Scientist: The target is the hydrogenase maturation protease HycI: MELNEFLNNIRGKVLIAGIGNPLRGDDAVGSYIVKELSNRKTNAILIDCEEQPERFIEKIIQKQPDTVIFIDAFHMQQEPGSVAFLKEEDLQNIKISSHQTNLKMCIKYIKSRIKGKVLIIGIQPENTNFGKPMSEKVLNTAEILKNFLIHHIIQ

The starting minibinder is: QSRIIFLTSEELLAAARLLLKIKILIEAIKSGDGDDDDKKKFKKEIEKLEKELKRYADGDFKEYFAEFKEN

Folding the sequences together gives this model.
Amino acid sequence: MELNEFLNNIRGKVLIAGIGNPLRGDDAVGSYIVKELSNRKTNAILIDCEEQPERFIEKIIQKQPDTVIFIDAFHMQQEPGSVAFLKEEDLQNIKISSHQTNLKMCIKYIKSRIKGKVLIIGIQPENTNFGKPMSEKVLNTAEILKNFLIHHIIQ
Amino acid sequence: QSRIIFLTSEELLAAARLLLKIKILIEAIKSGDGDDDDKKKFKKEIEKLEKELKRYADGDFKEYFAEFKEN
Repeated sequence: MELNEFLNNIRGKVLIAGIGNPLRGDDAVGSYIVKELSNRKTNAILIDCEEQPERFIEKIIQKQPDTVIFIDAFHMQQEPGSVAFLKEEDLQNIKISSHQTNLKMCIKYIKSRIKGKVLIIGIQPENTNFGKPMSEKVLNTAEILKNFLIHHIIQ
Repeated sequence: QSRIIFLTSEELLAAARLLLKIKILIEAIKSGDGDDDDKKKFKKEIEKLEKELKRYADGDFKEYFAEFKEN
């Protein structure tokens, strides 16, 4: 979706759920961003799902947020650090892993249990190999996204 | 069928900075600091920045900014 469409959909109580595996390079990015946001006082609900969003479905539903934003890494055939603002429907147009098939099912279930909207921020990784640190390009995007969220979404 | 829109990190940063500049100007108008001529200049600058934002999104940010104008 366009950036203006994404921002116009952000309403009410915001919950941000970060997904990432810290042992697999840029795959850590969603978890990393949420951890960084947790260092600040905010009215938003912040959940670090790590690699298992399904373990937090009940917690997310119990909060009854008006807007849920998942942050995850997606191979989107773009330059590393590129960002997409997505709906669940957009995931059918992306080659997704088995873990992202699980996320898609989690989102479908959450949408059936809350009145709010579920949105996704996707980040293009450079390297997701086991034992690698996050790349400079994805770290730079993570910093930009963190500040974007702070200034425009969660204050 | 909708297409996925991608932003580079630099495009996102540029858009985020334009959005923040507009928010600061809206708050300056609302605070009442300055005279009517200053408020006219701020409103014209907002229009210029909204035009620049169109490089990064096809549409307007009307609903997003409406919250800041009312409070």

How does it sit?

Colleague: Every structure and outcome here is computed, with nothing measured experimentally. The binder's opening loop runs along the target strand around Val83, and its first helix meets target Phe85, Ile144 and His152. A later loop and the third helix lie against the target's N-terminal region.

Scientist: Taking that as our template, is F6I+K69R predicted to be the better binder?

Colleague: No, it is predicted to be comparable. Binder Ile6 touches target Met76, Gln78 and Ala84 as phenylalanine does, suggesting that this loop position needs no aromatic ring. Binder residue 69 has no steady target contact as lysine or arginine.

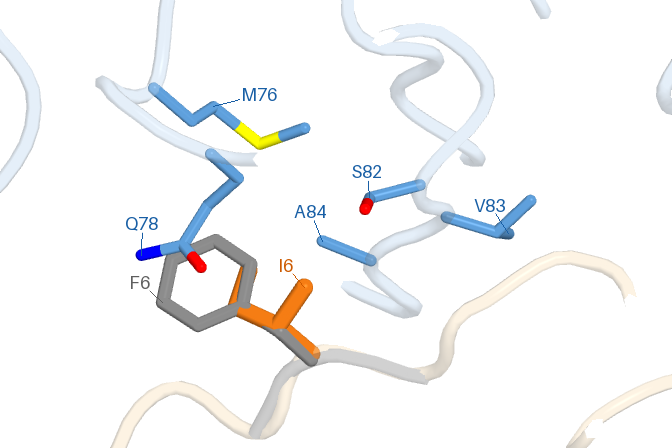
F6I beside target Met76, Gln78 and Ala84, with the old side chain gray, the new one orange and target residues blue. Only one of the repeated predictions is pictured each time, with dashes for its possible hydrogen bonds; the discussion ignores those that don't recur across predictions.

Scientist: Does I4Y+K69R make a better binder?

Colleague: No, a worse one is predicted. Binder Ile4 rests against target Leu86, Asp90 and Ile94, whereas tyrosine leaves that patch for Glu2. Residue 69 stays out of contact, so the lost hydrophobic packing is the likelier cause.

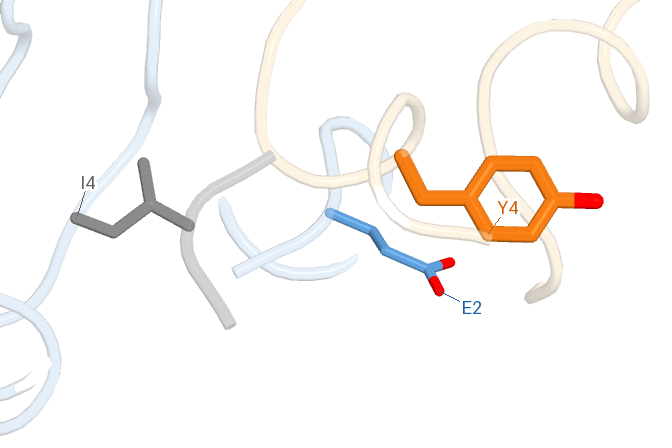
I4Y near target Glu2, with the old binder laid onto the new pose.

Scientist: With L7F+L19A, would binding suffer?

Colleague: Yes, predicted binding suffers. Binder Phe7 keeps the backbone hydrogen bond to target Val83 and adds packing against Leu3 and Phe85. In the binder's first helix, however, Ala19 loses leucine's contact with target Leu7. Either change could be responsible.

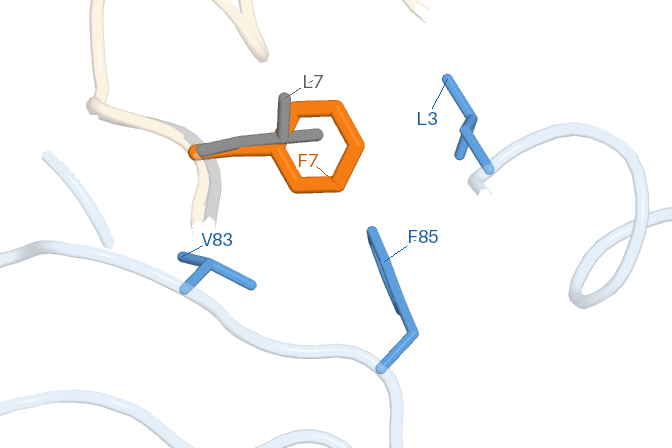
L7F with target Leu3, Val83 and Phe85.

Scientist: Does I5Q+F6I reduce the hold on the target?

Colleague: No, the modelled hold is about the same. Binder Gln5 stays against target Glu2, trading contact with Met1 for a hydrogen bond to the Leu3 backbone, which suits its amide. Binder Ile6 again keeps phenylalanine's partners.

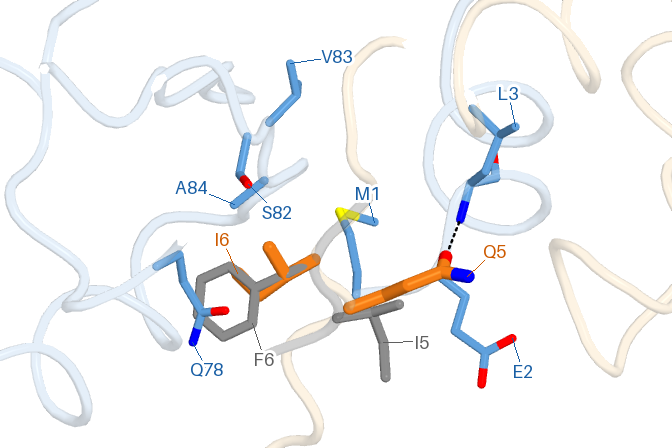
I5Q+F6I with target Met1, Glu2, Leu3, Gln78 and Ala84.

Scientist: Is S9T+A57S predicted to bind better?

Colleague: No, comparably. Binder Ser9, in the first helix, only grazes the target, while threonine packs against target Asn140 and Thr141 and hydrogen-bonds to Thr141 and the Gly81 backbone. Binder Ser57 replaces alanine's packing against target Asn4 with hydrogen bonds. These new bonds may only repay the cost of displacing water.

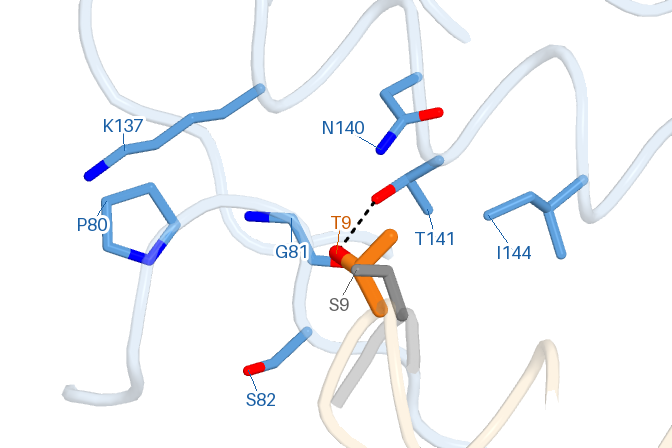
S9T among target Gly81, Asn140, Thr141 and Ile144.

Scientist: Does L12F+L19Y improve the binder?

Colleague: No, it is predicted to be worse. Binder Phe12 keeps leucine's hydrophobic partners, target Val83, Phe85, Ile144 and Leu145, and adds Leu3 and Phe148. Binder Tyr19 reaches beyond target Leu7 to Leu3, Asn4 and His152. Meanwhile, binder Phe61 loses target Leu3 and Leu7, and binder Ala16 loses its backbone bond to target His152. The added bulk may displace existing contacts.

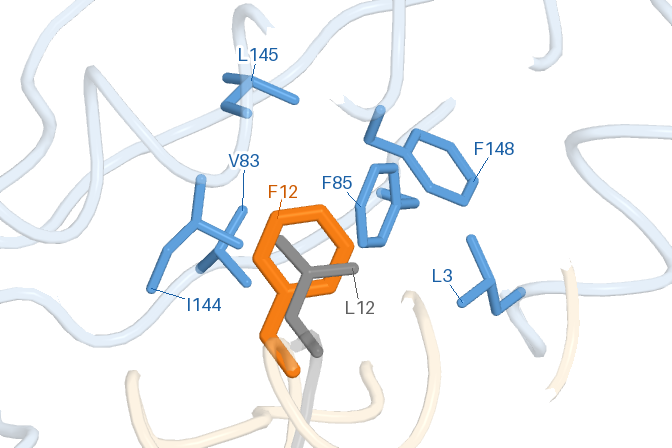
L12F with target Leu3, Val83, Phe85, Ile144, Leu145 and Phe148.

Scientist: Would binding suffer with A57K+Y64K?

Colleague: Yes, predicted binding suffers greatly. Binder Tyr64, in the third helix, lies against target Leu7 and His152 and hydrogen-bonds to Asn8 and His152. Lysine keeps none of this. Binder Lys57 leaves target Asn4 for a salt bridge with Glu2. Losing the tyrosine plausibly matters most, though it is not isolated.

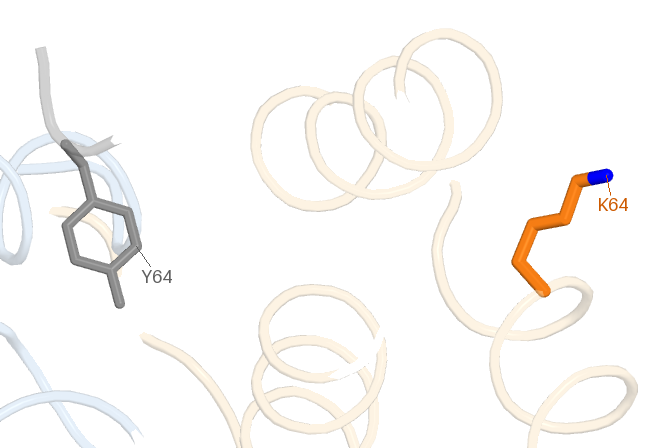
Y64K, with the old binder laid onto the new pose and no target residue close enough to draw.

Scientist: Does F6L+E63F loosen the hold?

Colleague: Yes, the predicted hold is reduced. Binder Leu6 keeps the old contacts and adds target Ser82 and Val83. Binder Phe63 touches target Asn8 and Arg11 but cannot form glutamate's salt bridge to that arginine, which may contribute to the decline.

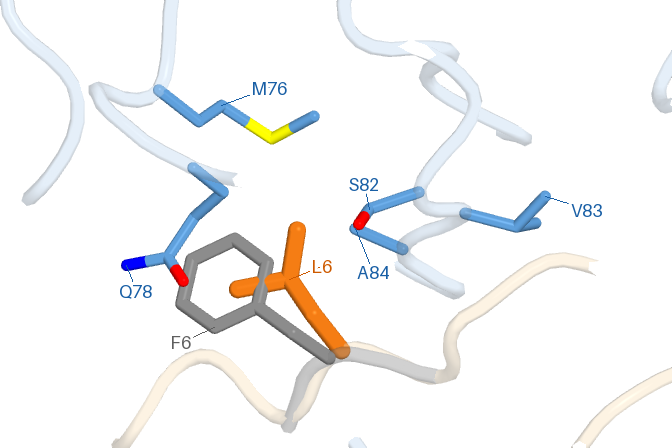
F6L with target Met76, Gln78, Ser82, Val83 and Ala84.

Scientist: Is A57N+F61N expected to be the better binder?

Colleague: No, it is expected to be worse. Binder Phe61 covers target Leu3, Asn4 and Leu7, while the small, polar asparagine makes no lasting contact, probably a poor match for those leucines. Binder Asn57 shifts from target Asn4 to Glu2 and the Leu3 backbone, and binder Asp58 and Asp60 lose their backbone bonds to the target.

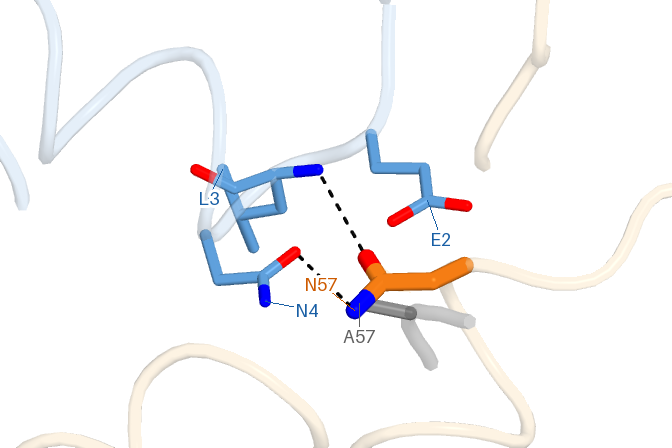
A57N beside target Glu2, Leu3 and Asn4.

Scientist: Does L13A+A57L make it a better binder?

Colleague: No, predicted binding is much the same. Binder residue 13 still touches target Ile144 as alanine, so leucine's length seems dispensable. Binder Leu57 meets target Leu3 instead of Asn4, a hydrophobic gain perhaps offset by binder Leu19 losing target Leu7.

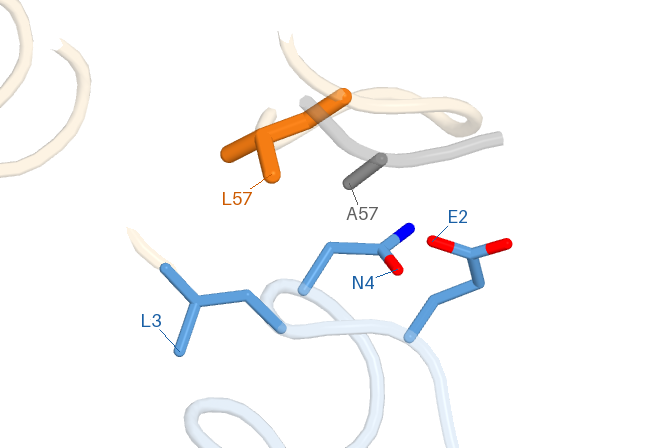
A57L beside target Glu2, Leu3 and Asn4.

Scientist: If L12H+E63D were made, would binding suffer?

Colleague: Yes, severely in the prediction. No reliable pose emerges, so the new contacts are unknown. Histidine would bring polarity into the hydrophobic patch that binder Leu12 fills, and aspartate would shorten binder Glu63's reach toward target Arg11. Either might hurt.

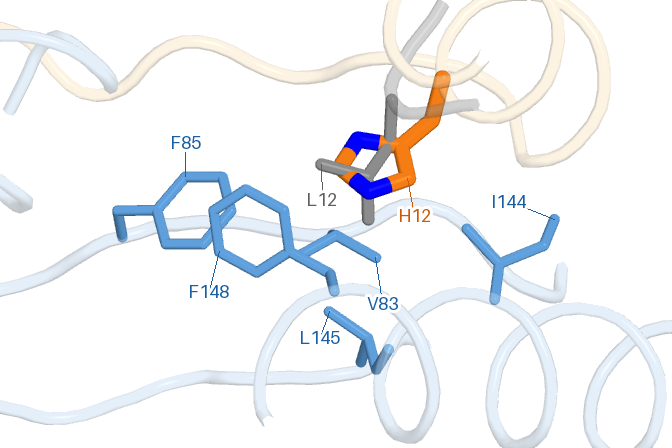
L12H with target Val83, Phe85, Ile144, Leu145 and Phe148.

Scientist: Does F61L+Y64V weaken the hold?

Colleague: Yes, the computed hold is far weaker. The original rings lie against target Leu7 and its surroundings, but neither smaller replacement keeps a steady contact. Nearby binder residues also let go of target Asn4 and Asn8. Hydrophobicity alone appears insufficient without the rings' size and shape.

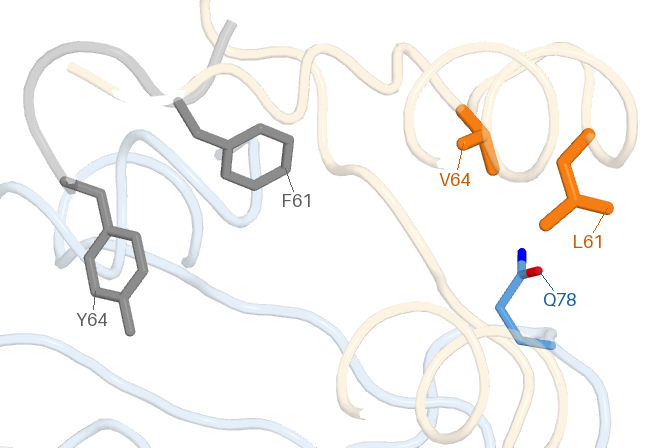
F61L+Y64V with target Gln78, the old binder laid onto the new pose.

Scientist: Is F6L+L19W predicted to bind better?

Colleague: No, far worse, and the binder cannot be placed with confidence. Leucine at binder position 6 preserves its contacts in F6L+E63F, so suspicion falls on tryptophan, which may be too large for binder Leu19's place against target Leu7.

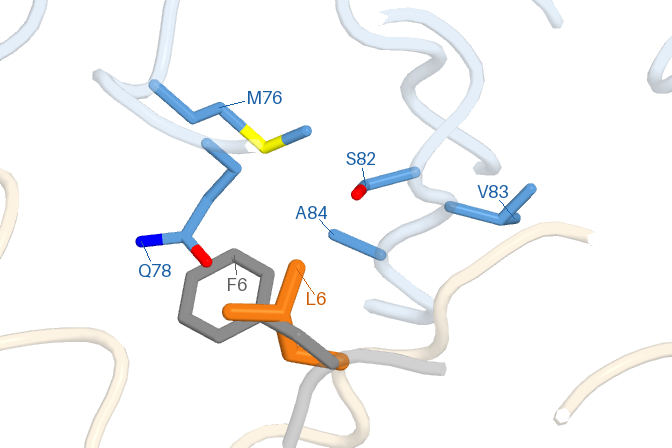
F6L near target Met76, Gln78 and Ala84.

Scientist: Does D58V+G59A give a better binder?

Colleague: No, a worse one, by prediction. Binder Val58 touches target Glu2 without aspartate's backbone hydrogen bond, and Ala59, like glycine, only brushes the target. Binder Leu19 also loses target Leu7. These less flexible residues may distort the loop.

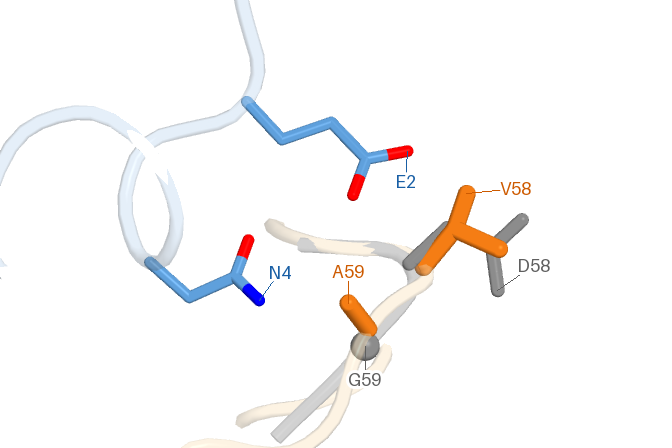
D58V+G59A beside target Glu2 and Asn4.

Scientist: Would binding suffer with I5Q+L12F?

Colleague: No, predicted binding actually improves, and this variant replaces the starting design as the template. Binder Phe12 retains leucine's contacts and adds target Phe148, while binder Phe61 keeps its partners this time. Binder Gln5 again trades target Met1 for a bond to the Leu3 backbone, and binder Ala16 loses its bond to target His152. Fuller hydrophobic packing is a plausible reason, though neither change is isolated. The result also points to Tyr19 as the likelier problem in L12F+L19Y.

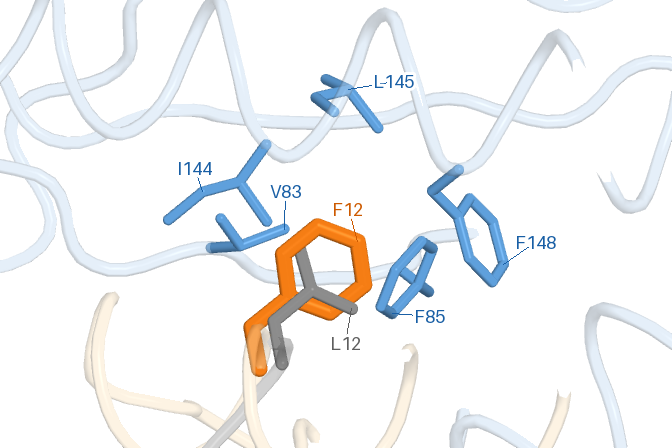
L12F among target Val83, Phe85, Ile144, Leu145 and Phe148.

Scientist: Does adding F68L+K69R reduce the hold?

Colleague: No, the predicted hold becomes firmer, and both changes join the template. Neither position, in the binder's third helix, touches the target steadily before or after, and binder Tyr64 loses its bond to the backbone of target His152. The contacts do not explain this gain.

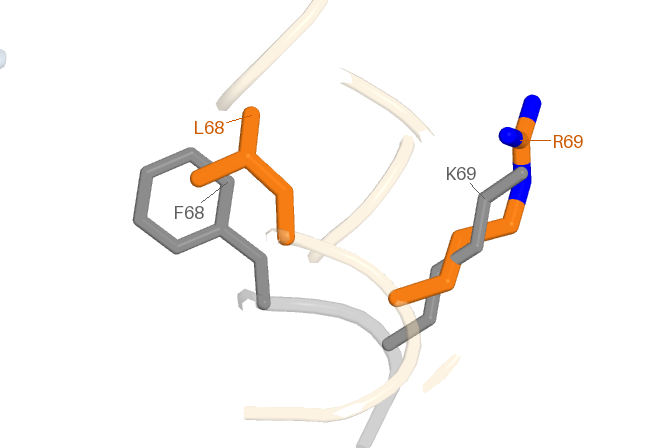
F68L+K69R, with no target residue close enough to draw.

Scientist: Is I4M+A16I predicted to beat that template?

Colleague: No, it is predicted to be worse. Binder Met4 keeps isoleucine's partners, target Leu86, Asp90 and Ile94. Binder Ala16 only skims target Phe148 and His152, whereas Ile16 lies against Ile144 and Phe148. No lost packing accounts for this, though methionine's flexibility or crowding beside binder Phe12 might.

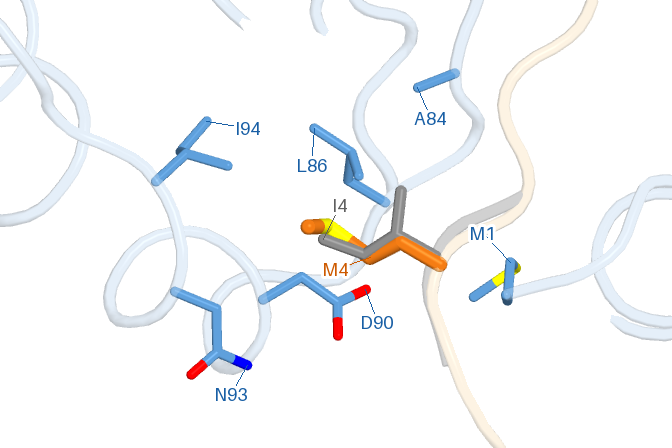
I4M with target Leu86, Asp90, Asn93 and Ile94.

Scientist: Does L7A+F61I improve the binder?

Colleague: No, a far worse one is predicted, with no dependable bound arrangement. In the template, binder Leu7 pairs its backbone with target Val83, and binder Phe61 covers target Leu3, Asn4 and Leu7. Alanine could still make that backbone bond, so lost side-chain bulk at either position is a likelier explanation.

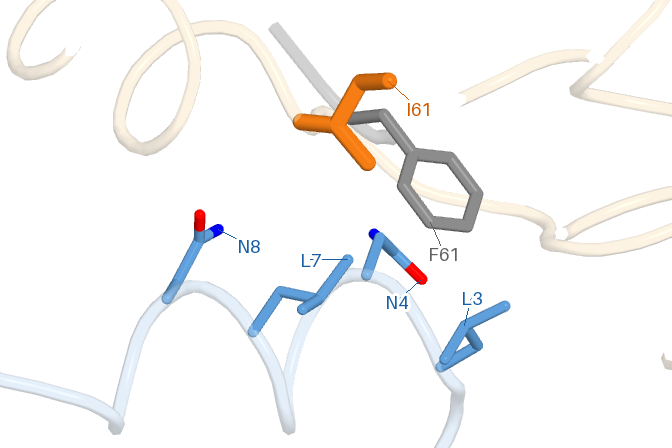
F61I with target Leu3, Asn4, Leu7 and Asn8.

Scientist: If L7H+F61L were made, would binding suffer?

Colleague: Yes, modelled binding suffers greatly. Binder His7 keeps the backbone bond to target Val83 but sets a polar ring against Phe85. Binder Leu61 retains target Asn4 and Leu7 but loses Leu3. Binder Gln5 and Asp60 also lose hydrogen bonds, although Glu63 regains a salt bridge with target Arg11 that the template lacks. Both changes may contribute.

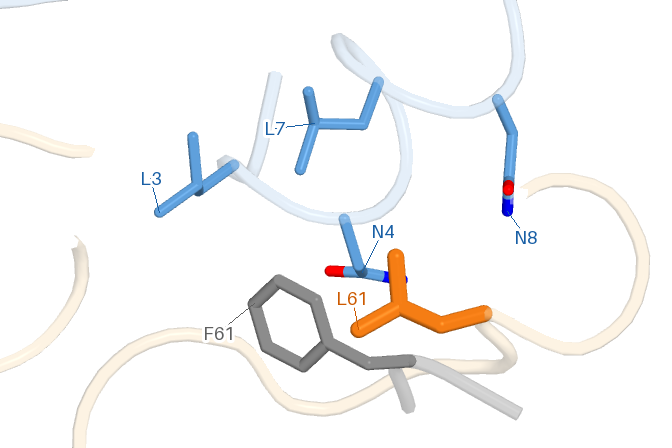
F61L with target Leu3, Asn4, Leu7 and Asn8.

Scientist: Which design comes out best overall?

Colleague: The one carrying I5Q+L12F+F68L+K69R, which has a confidently modelled interface and is predicted to bind better than the start: QSRIQFLTSEEFLAAARLLLKIKILIEAIKSGDGDDDDKKKFKKEIEKLEKELKRYADGDFKEYFAELREN

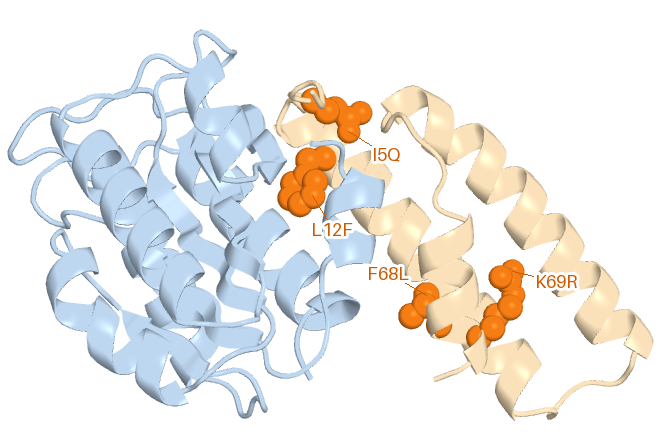
The final complex, with the target pale blue, the binder pale orange and side chains that differ from the start as orange spheres.

Scientist: So what does this target want from a binder?

Colleague: The predictions favor well-fitted hydrophobic side chains on two surfaces. On the patch spanning target Val83, Phe85, Ile144, Leu145 and Phe148, they favor binder Phe12, in combination with Gln5 bonding to the target's Leu3 backbone. Around target Leu3, Leu7 and His152, they favor the aromatic binder Phe61 and Tyr64, along with the medium-sized Leu19. Every variant replacing one of those three fares worse, though always alongside another change.

They also favor keeping binder Ile4 and Leu7 in the opening loop, a small Ala16, the Asp58 and Gly59 pair, and Glu63. Binder Leu68 and Arg69 help as a pair without steady contact, while positions 6, 9, 13 and 57 tolerate some variety. The things to avoid appear to be polar side chains on the hydrophobic patches, smaller replacements at binder positions 61 and 64, and bulky rings at 19. Extra contacts alone do not ensure better predicted binding, particularly when they displace existing ones.